# Designing a minibinder against a phosphotransferase EIIB domain

A leucine flanked by glycines sat in a loop at the centre of this binding site. Beside it, a helix offered more nonpolar side chains, and arginines lay at the rim. The target was a phosphotransferase system EIIB component type 2/3 domain-containing protein from Paenibacillus larvae.

Target sequence: MDERKGGTSMIRFLVVCTNGLGTSLMIRLNLQTVLAEIGLPADIEHTDVSSVHLYQPEVIIGDDSVVDSIRGRTEAELISLAHVADRAELKQAILASTSIQHVLK

The starting minibinder, 80 residues long: SEENYEDVEISEEEYDQAMEYLDLAIEVLRKQAAEVGEEGEVEREAEKVRANPEKYAKIFVKQYRAGKLDPEELIKKLNQ

Folding the sequences together gives this model.
């Protein structure tokens, strides 16, 4: 029943997008690059809005409309991207994230 | 919703614009994937579009009409 806190410190990202091809993958690929640059190992999954409830991530990343649609329906930290292809925006959001700062110490 | 693209009716001009956008998106994805060694995933996504172009054109047009896409963002990405 109880999980030891020290054994589950890898952070879990869920990328959520309402767009078809491309947008979720763009965010995921940029996220992989940013995480490699800062040396943070993580689990990255992706889903559509209707399936978000099947996951228990620490951080959800999506565009403004996706984040607005799920705000208040999850305990995860929400990262809302104004420009989904903008890696610098994503990196700044990652570095400012409470969840990521907690793991990086 | 994302699943209801089949009810979208699109003009020939909208179809052509959608296919141009999808080509740009795939080029951006290839550039990004090369940085992390995920080229195979992008090529599998590109094959999905080639196999069912009308589906992806309708998804694009639905998202574009909703104001959720910015084609200029993709162009900037290709020029970086």
């Amino acid at each position: 029943m109880d999980e030891r806190k020290g054994g589950t410190s890898m952070i879990r990202f869920l990328v959520v997008c309402t767009n078809g091809l491309g947008t979720s993958l763009m965010i995921r690929l940029n996220l992989q690059t940013v995480l490699a640059e800062i040396g943070l190992p993580a689990d990255i999954e992706h889903t559509d809005v209707s399936s978000v409830h099947l996951y228990q991530p620490e951080v959800i990343i999506g565009d403004d409309s996706v984040v607005d649609s799920i705000r208040g329906r999850t305990e995860a930290e929400l990262i809302s991207l104004a420009h989904v292809a903008d890696r610098a925006e994503l990196k700044q959001a990652i570095l400012a994230s409470t969840s990521i700062q907690h793991v990086l110490k | 919703s994302e699943e209801n693209y089949e009810d979208v009716e699109i003009s020939e001009e909208e179809y052509d614009q959608a296919m141009e956008y999808l080509d740009l998106a795939i080029e951006v994805l290839r550039k990004q994937a090369a940085e992390v060694g995920e080229e195979g995933e992008v090529e599998r996504e590109a094959e999905k579009v080639r196999a069912n172009p009308e589906k992806y054109a309708k998804i694009f047009v639905k998202q574009y009409r909703a104001g959720k896409l910015d084609p200029e963002e993709l162009i900037k990405k290709l020029n970086q």

All structures and outcomes here were predicted by computation, and none was tested in the laboratory.

## The binder's first helix and amino terminus

The first mutant, Q32I, had lower predicted affinity than the start. Gln32, in the binder's first helix, had rested against target Leu29 and hydrogen-bonded to target Asn30. With isoleucine, the binder could not be placed reliably. The missing amide or isoleucine's beta branching, less suited to a helix, may have been responsible.

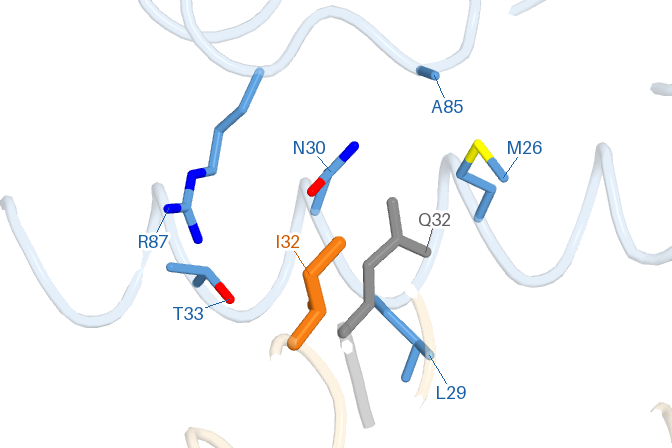
Q32I near target Leu29 and Asn30, with the old side chain gray, the new one orange and target residues blue. The close-ups each come from a single predicted structure, whose polar contacts are dashed; the discussion ignores those that don't recur across predictions.

Combining Q32W, A33L and E38L was expected to hurt greatly. All three original binder residues had bordered target Leu29, although Ala33 only grazed it. No dependable binding arrangement emerged. Crowding around that leucine was plausible, but no single replacement could be blamed.

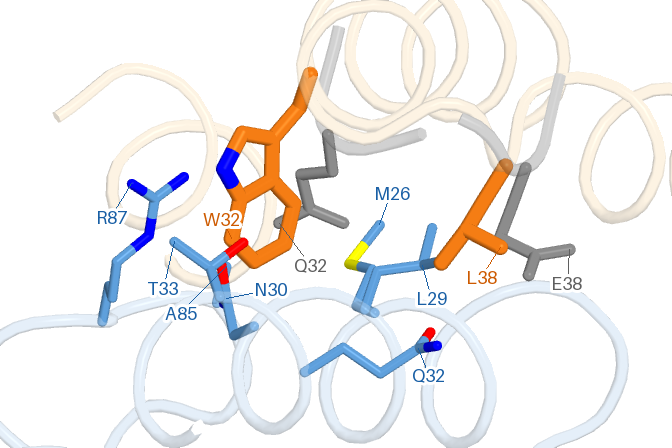
Q32W and E38L laid onto the earlier design's pose, near target Leu29, Asn30 and Thr33.

E2P left predicted affinity about the same. Binder Glu2, in the amino-terminal loop, had been near the like charge of target Asp48, whereas proline made no lasting contact. Any repulsion there apparently mattered little.

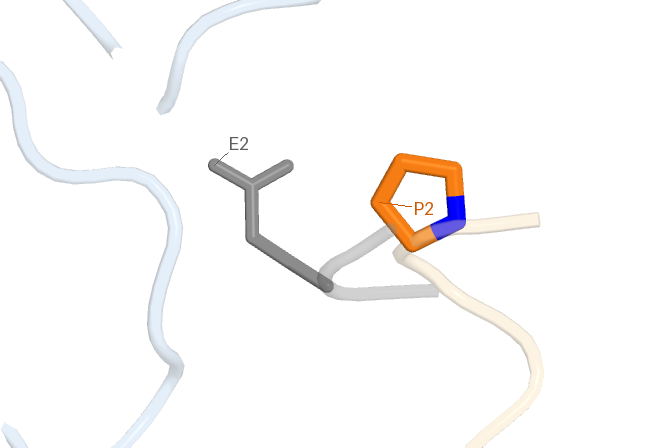
E2P with the old binder laid onto the new pose and no target residue close enough to draw.

## Around target Leu21 and Leu25

With E41V, V42M and E45I in the binder's second helix, predicted affinity fell sharply. Glu41 had lain against target Leu25 and formed a salt bridge with target Arg28. Val42 had brushed target Leu25 and Leu29, and Glu45 had covered target Leu21 and Leu25. The mutant's placement was uncertain, so losing the charged pair was only one possible cause.

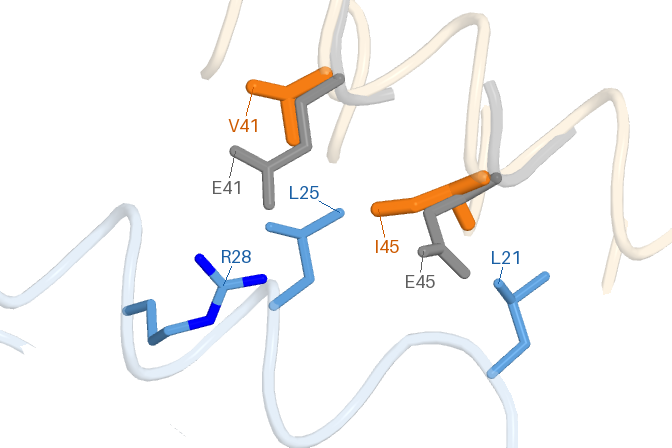
E41V and E45I laid onto the earlier design's pose, beside target Leu21, Leu25 and Arg28.

F60Y, in the third helix, was expected to help, and this mutant became the best design so far. Binder Phe60 had made no consistent target contact, but tyrosine lay against target Leu21. That leucine also gained binder Leu69 as a partner while losing binder Val49 and Tyr56. The added hydroxyl may have shifted how the binder sat around it.

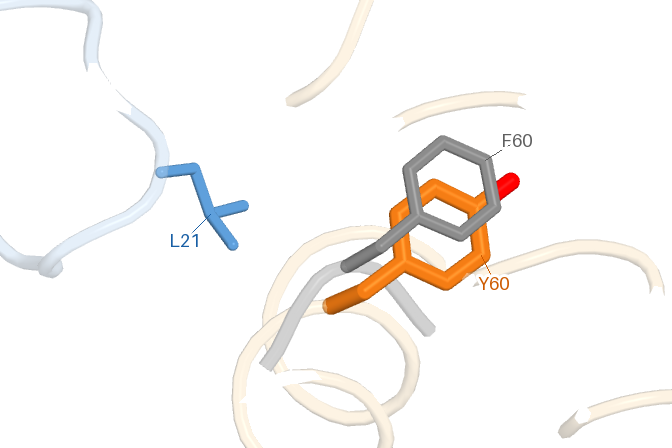
F60Y beside target Leu21.

## The arginine rim and the Ala85 loop

A33F, E35S and E41T together gave far lower predicted affinity than the best design so far. Binder Glu35 and Glu41 had formed salt bridges with target Arg87 and Arg28, respectively, and Ala33 had just reached target Leu29. The new complex was too uncertain to interpret. Serine and threonine were short and uncharged, making them poor substitutes opposite arginine, but the bulky phenylalanine could also have interfered.

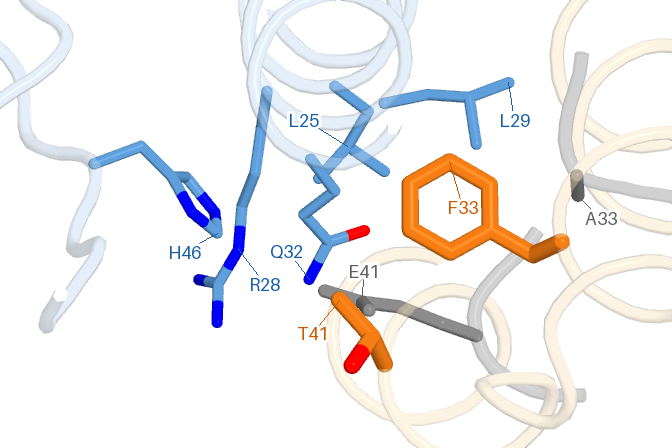
E41T and A33F near target Leu25, Arg28 and Leu29.

Predicted affinity rose greatly with K77A, which was carried forward. Lys77, in the binder's fourth helix, had pressed against target Ala85 and hydrogen-bonded to its backbone. Alanine scarcely reached it. Instead, binder Glu73 contacted target Ala85 and bonded to the backbone of target Val84, while binder Gln80 bonded to the Ala85 backbone. Binder Tyr56 lost contact with target Gly20. Removing the long lysine perhaps let its neighbours settle against the Ala85 loop.

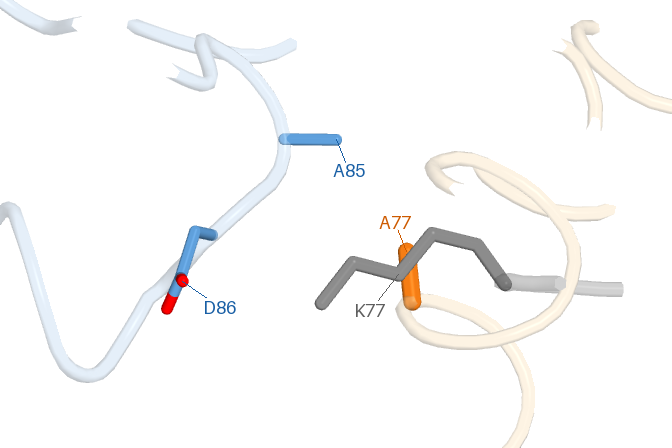
K77A beside target Ala85 and Asp86.

## The patch from target Leu21 to Leu29

A25M, in the first helix, made no appreciable difference to predicted affinity. Binder Ala25 had skimmed target Leu21 and Met26. Methionine made fuller contact with Leu21, while binder Glu73 lost a hydrogen bond to the target's Ala85 backbone. The two effects may have cancelled, or both may have been small.

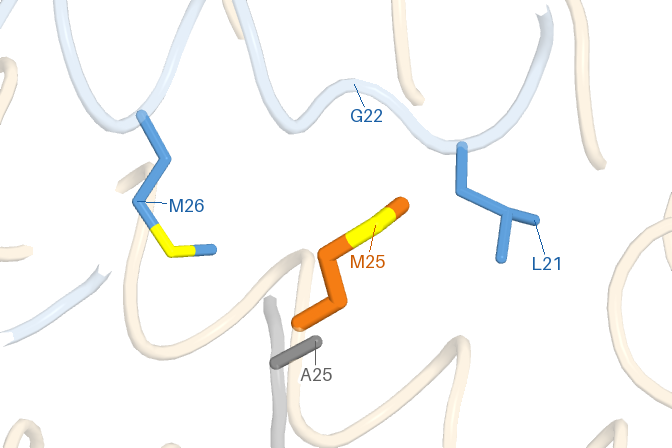
A25M near target Leu21, Gly22 and Met26.

Joining A25M with E39P and L69V was also expected to be neutral, and none was kept. Binder Met25 lay against target Leu21 and Met26, position 39 still had no regular target partner, and Val69 only grazed the Leu21 that Leu69 had covered. Binder Tyr60 picked up contact with target Leu21. Binder Glu38 exchanged contact with target Leu29 for a hydrogen bond to target Gln32, and binder Glu73 switched its bonding from the target's Val84 and Ala85 backbone to His83.

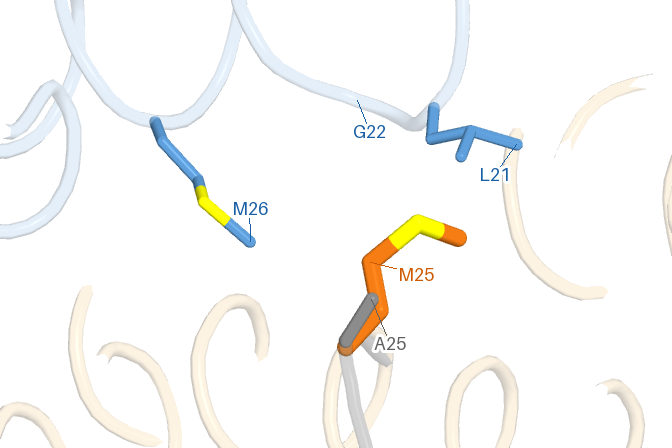
A25M in the combined mutant, near target Leu21, Gly22 and Met26.

The mutant carrying Q32L, E45F and E54L had higher predicted affinity and became the best design so far. Binder Leu32 gave up glutamine's hydrogen bond but fitted against target Met26, Leu29 and Asn30. Binder Glu45 had by now only brushed target Leu25, whereas Phe45 covered target Leu21 and Gly22. Position 54, in the third helix, stayed out of the interface. Binder Tyr21 and Tyr60 also gained contact with target Leu21, as did binder Ala33 with target Leu29.

Leucine, branching farther from the backbone, may have suited position 32 better than isoleucine had, and glycine's lack of a side chain plausibly left room for the ring. No replacement was tested alone, so the credit could not be divided.

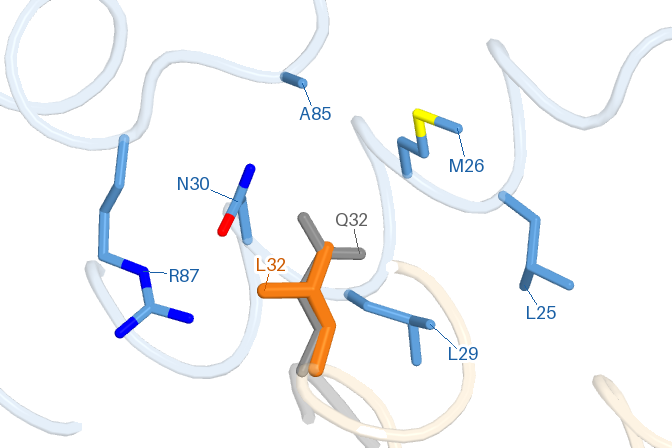
Q32L among target Met26, Leu29 and Asn30.

## The two target loops

Y21K, A77Y and Q80S were together expected to hurt badly. Binder Lys21 lost the contact tyrosine had made with target Leu21, and binder Ser80 lost glutamine's hydrogen bonds to the backbone of target Ala85 and Arg87. Binder Tyr77 bonded to Arg87, where alanine had merely brushed Ala85. That new bond apparently could not offset the lost contacts or the return of bulk at position 77.

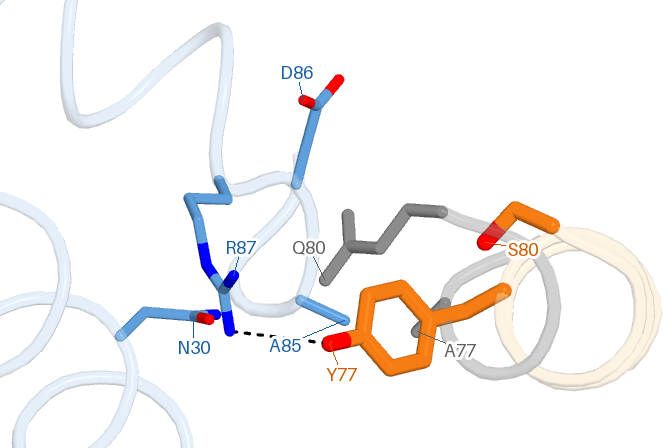
Q80S and A77Y near target Ala85, Asp86 and Arg87.

Predicted affinity held steady with E3D, V42A and Y60F. Binder position 3 lost a faint contact with target Thr18, and position 42 still grazed target Leu25 but no longer Leu29. Phe60 met target Leu21 as tyrosine had, although binder Gln63 lost that contact. The hydroxyl favoured earlier thus seemed dispensable in this setting, where either ring reached the leucine.

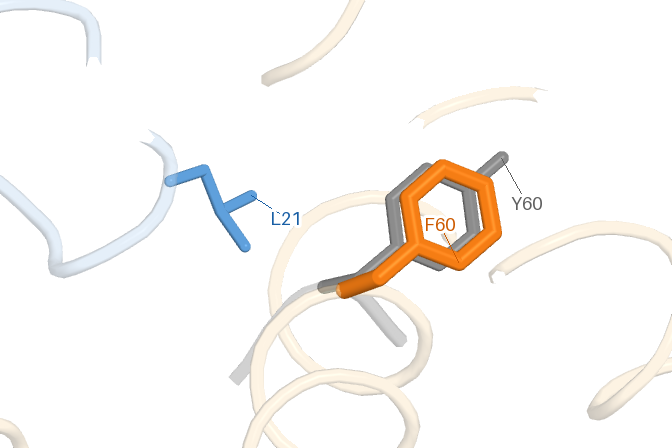
Y60F beside target Leu21.

E2N, E41Q and E73D were expected neither to help nor to hurt as a set. Binder Asn2 lost a marginal contact with target Gly20. Binder Gln41 stayed against target Leu25 and replaced the Arg28 salt bridge with a hydrogen bond, suggesting that reach and polarity could stand in for charge. Binder Asp73 kept contact with target His83 and added a hydrogen bond to it, while Gln63 again lost target Leu21.

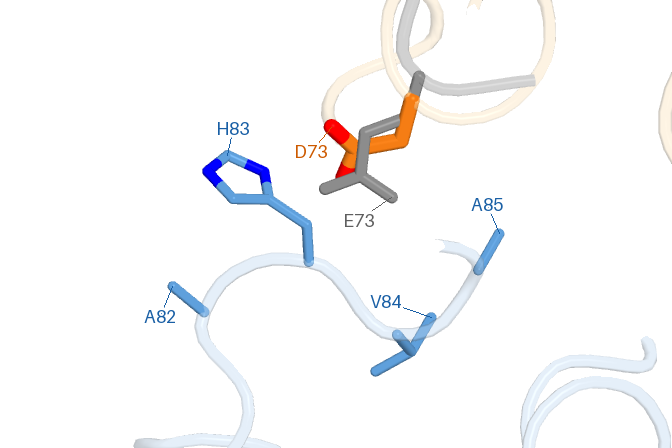
E73D near target His83, Val84 and Ala85.

## Side chains facing target Leu21 and Met26

Made alone in the best design so far, A25M again left predicted affinity essentially unchanged. Methionine lay across target Leu21, Gly22 and Met26, where alanine had only skimmed Leu21 and Met26. The contacts did not explain why this brought no gain.

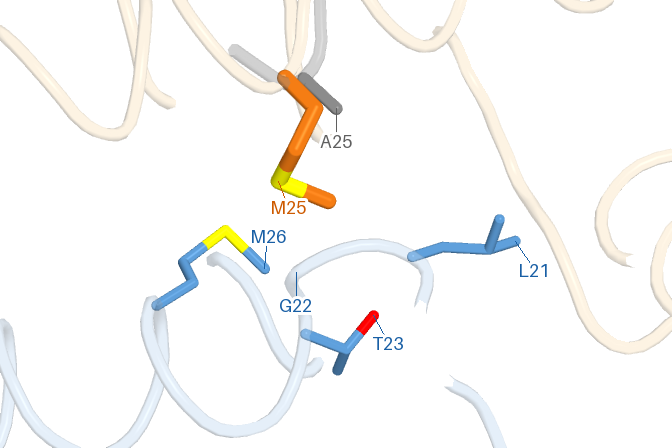
A25M beside target Leu21, Gly22, Thr23 and Met26.

L29F, in the binder's first helix, lowered predicted affinity. Leucine had fitted against target Leu25 and Met26, and phenylalanine kept both while reaching Gly22. However, binder Tyr21 lost target Leu21, and binder Leu32 lost target Met26 and Asn30. The larger ring probably pushed its neighbours out of position.

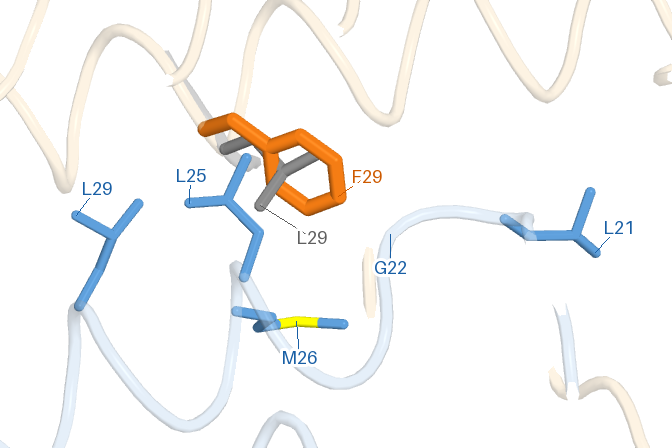
L29F among target Gly22, Leu25 and Met26.

L69V had little effect on predicted affinity and was not kept. Leu69, in a binder loop, had rested on target Leu21, which the shorter valine hardly reached. Other side chains around that leucine perhaps covered it well enough.

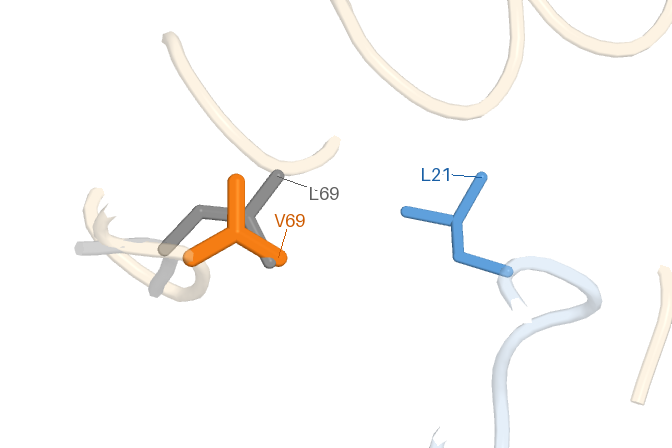
L69V beside target Leu21.

## The whole interface

The best design overall carried Q32L, E45F, E54L, F60Y and K77A. Its predicted affinity was far higher than that of the start, and its interface was modelled with confidence.

Final sequence: SEENYEDVEISEEEYDQAMEYLDLAIEVLRKLAAEVGEEGEVERFAEKVRANPLKYAKIYVKQYRAGKLDPEELIKALNQ

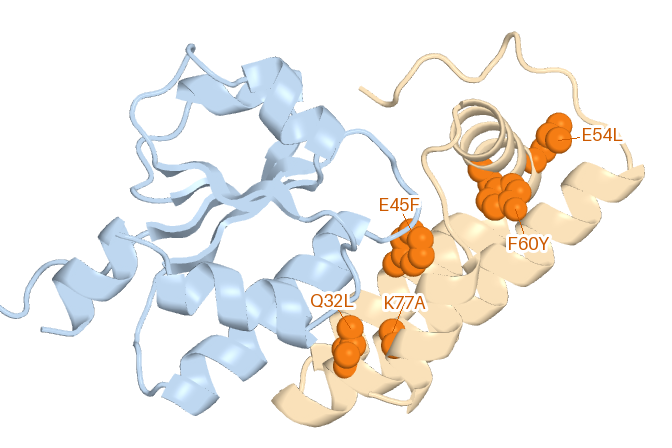
The final complex, with the target pale blue, the binder pale orange and side chains that differ from the start as orange spheres.

The predictions favoured a binder that surrounded target Leu21 with aromatic side chains, here Tyr21, Phe45 and either tyrosine or phenylalanine at 60. Against the target helix bearing Leu25, Met26 and Leu29, they favoured leucines at binder positions 29 and 32.

At the rim, the favoured binder stayed polar, with Glu35 facing target Arg87 and glutamate or glutamine at 41 facing target Arg28. Along the target's Ala85 loop, it had a small residue at 77, an acidic one at 73 beside target His83, and Gln80 bonding to the backbone.

The predictions argued against isoleucine at binder position 32, phenylalanine at 29 and lysine at 77. Less certainly, because the replacements came in groups, they disfavoured crowding target Leu29, removing the arginines' long polar partners, and giving up binder Tyr21 and Gln80. Extra contact from methionine at binder position 25 brought no expected benefit.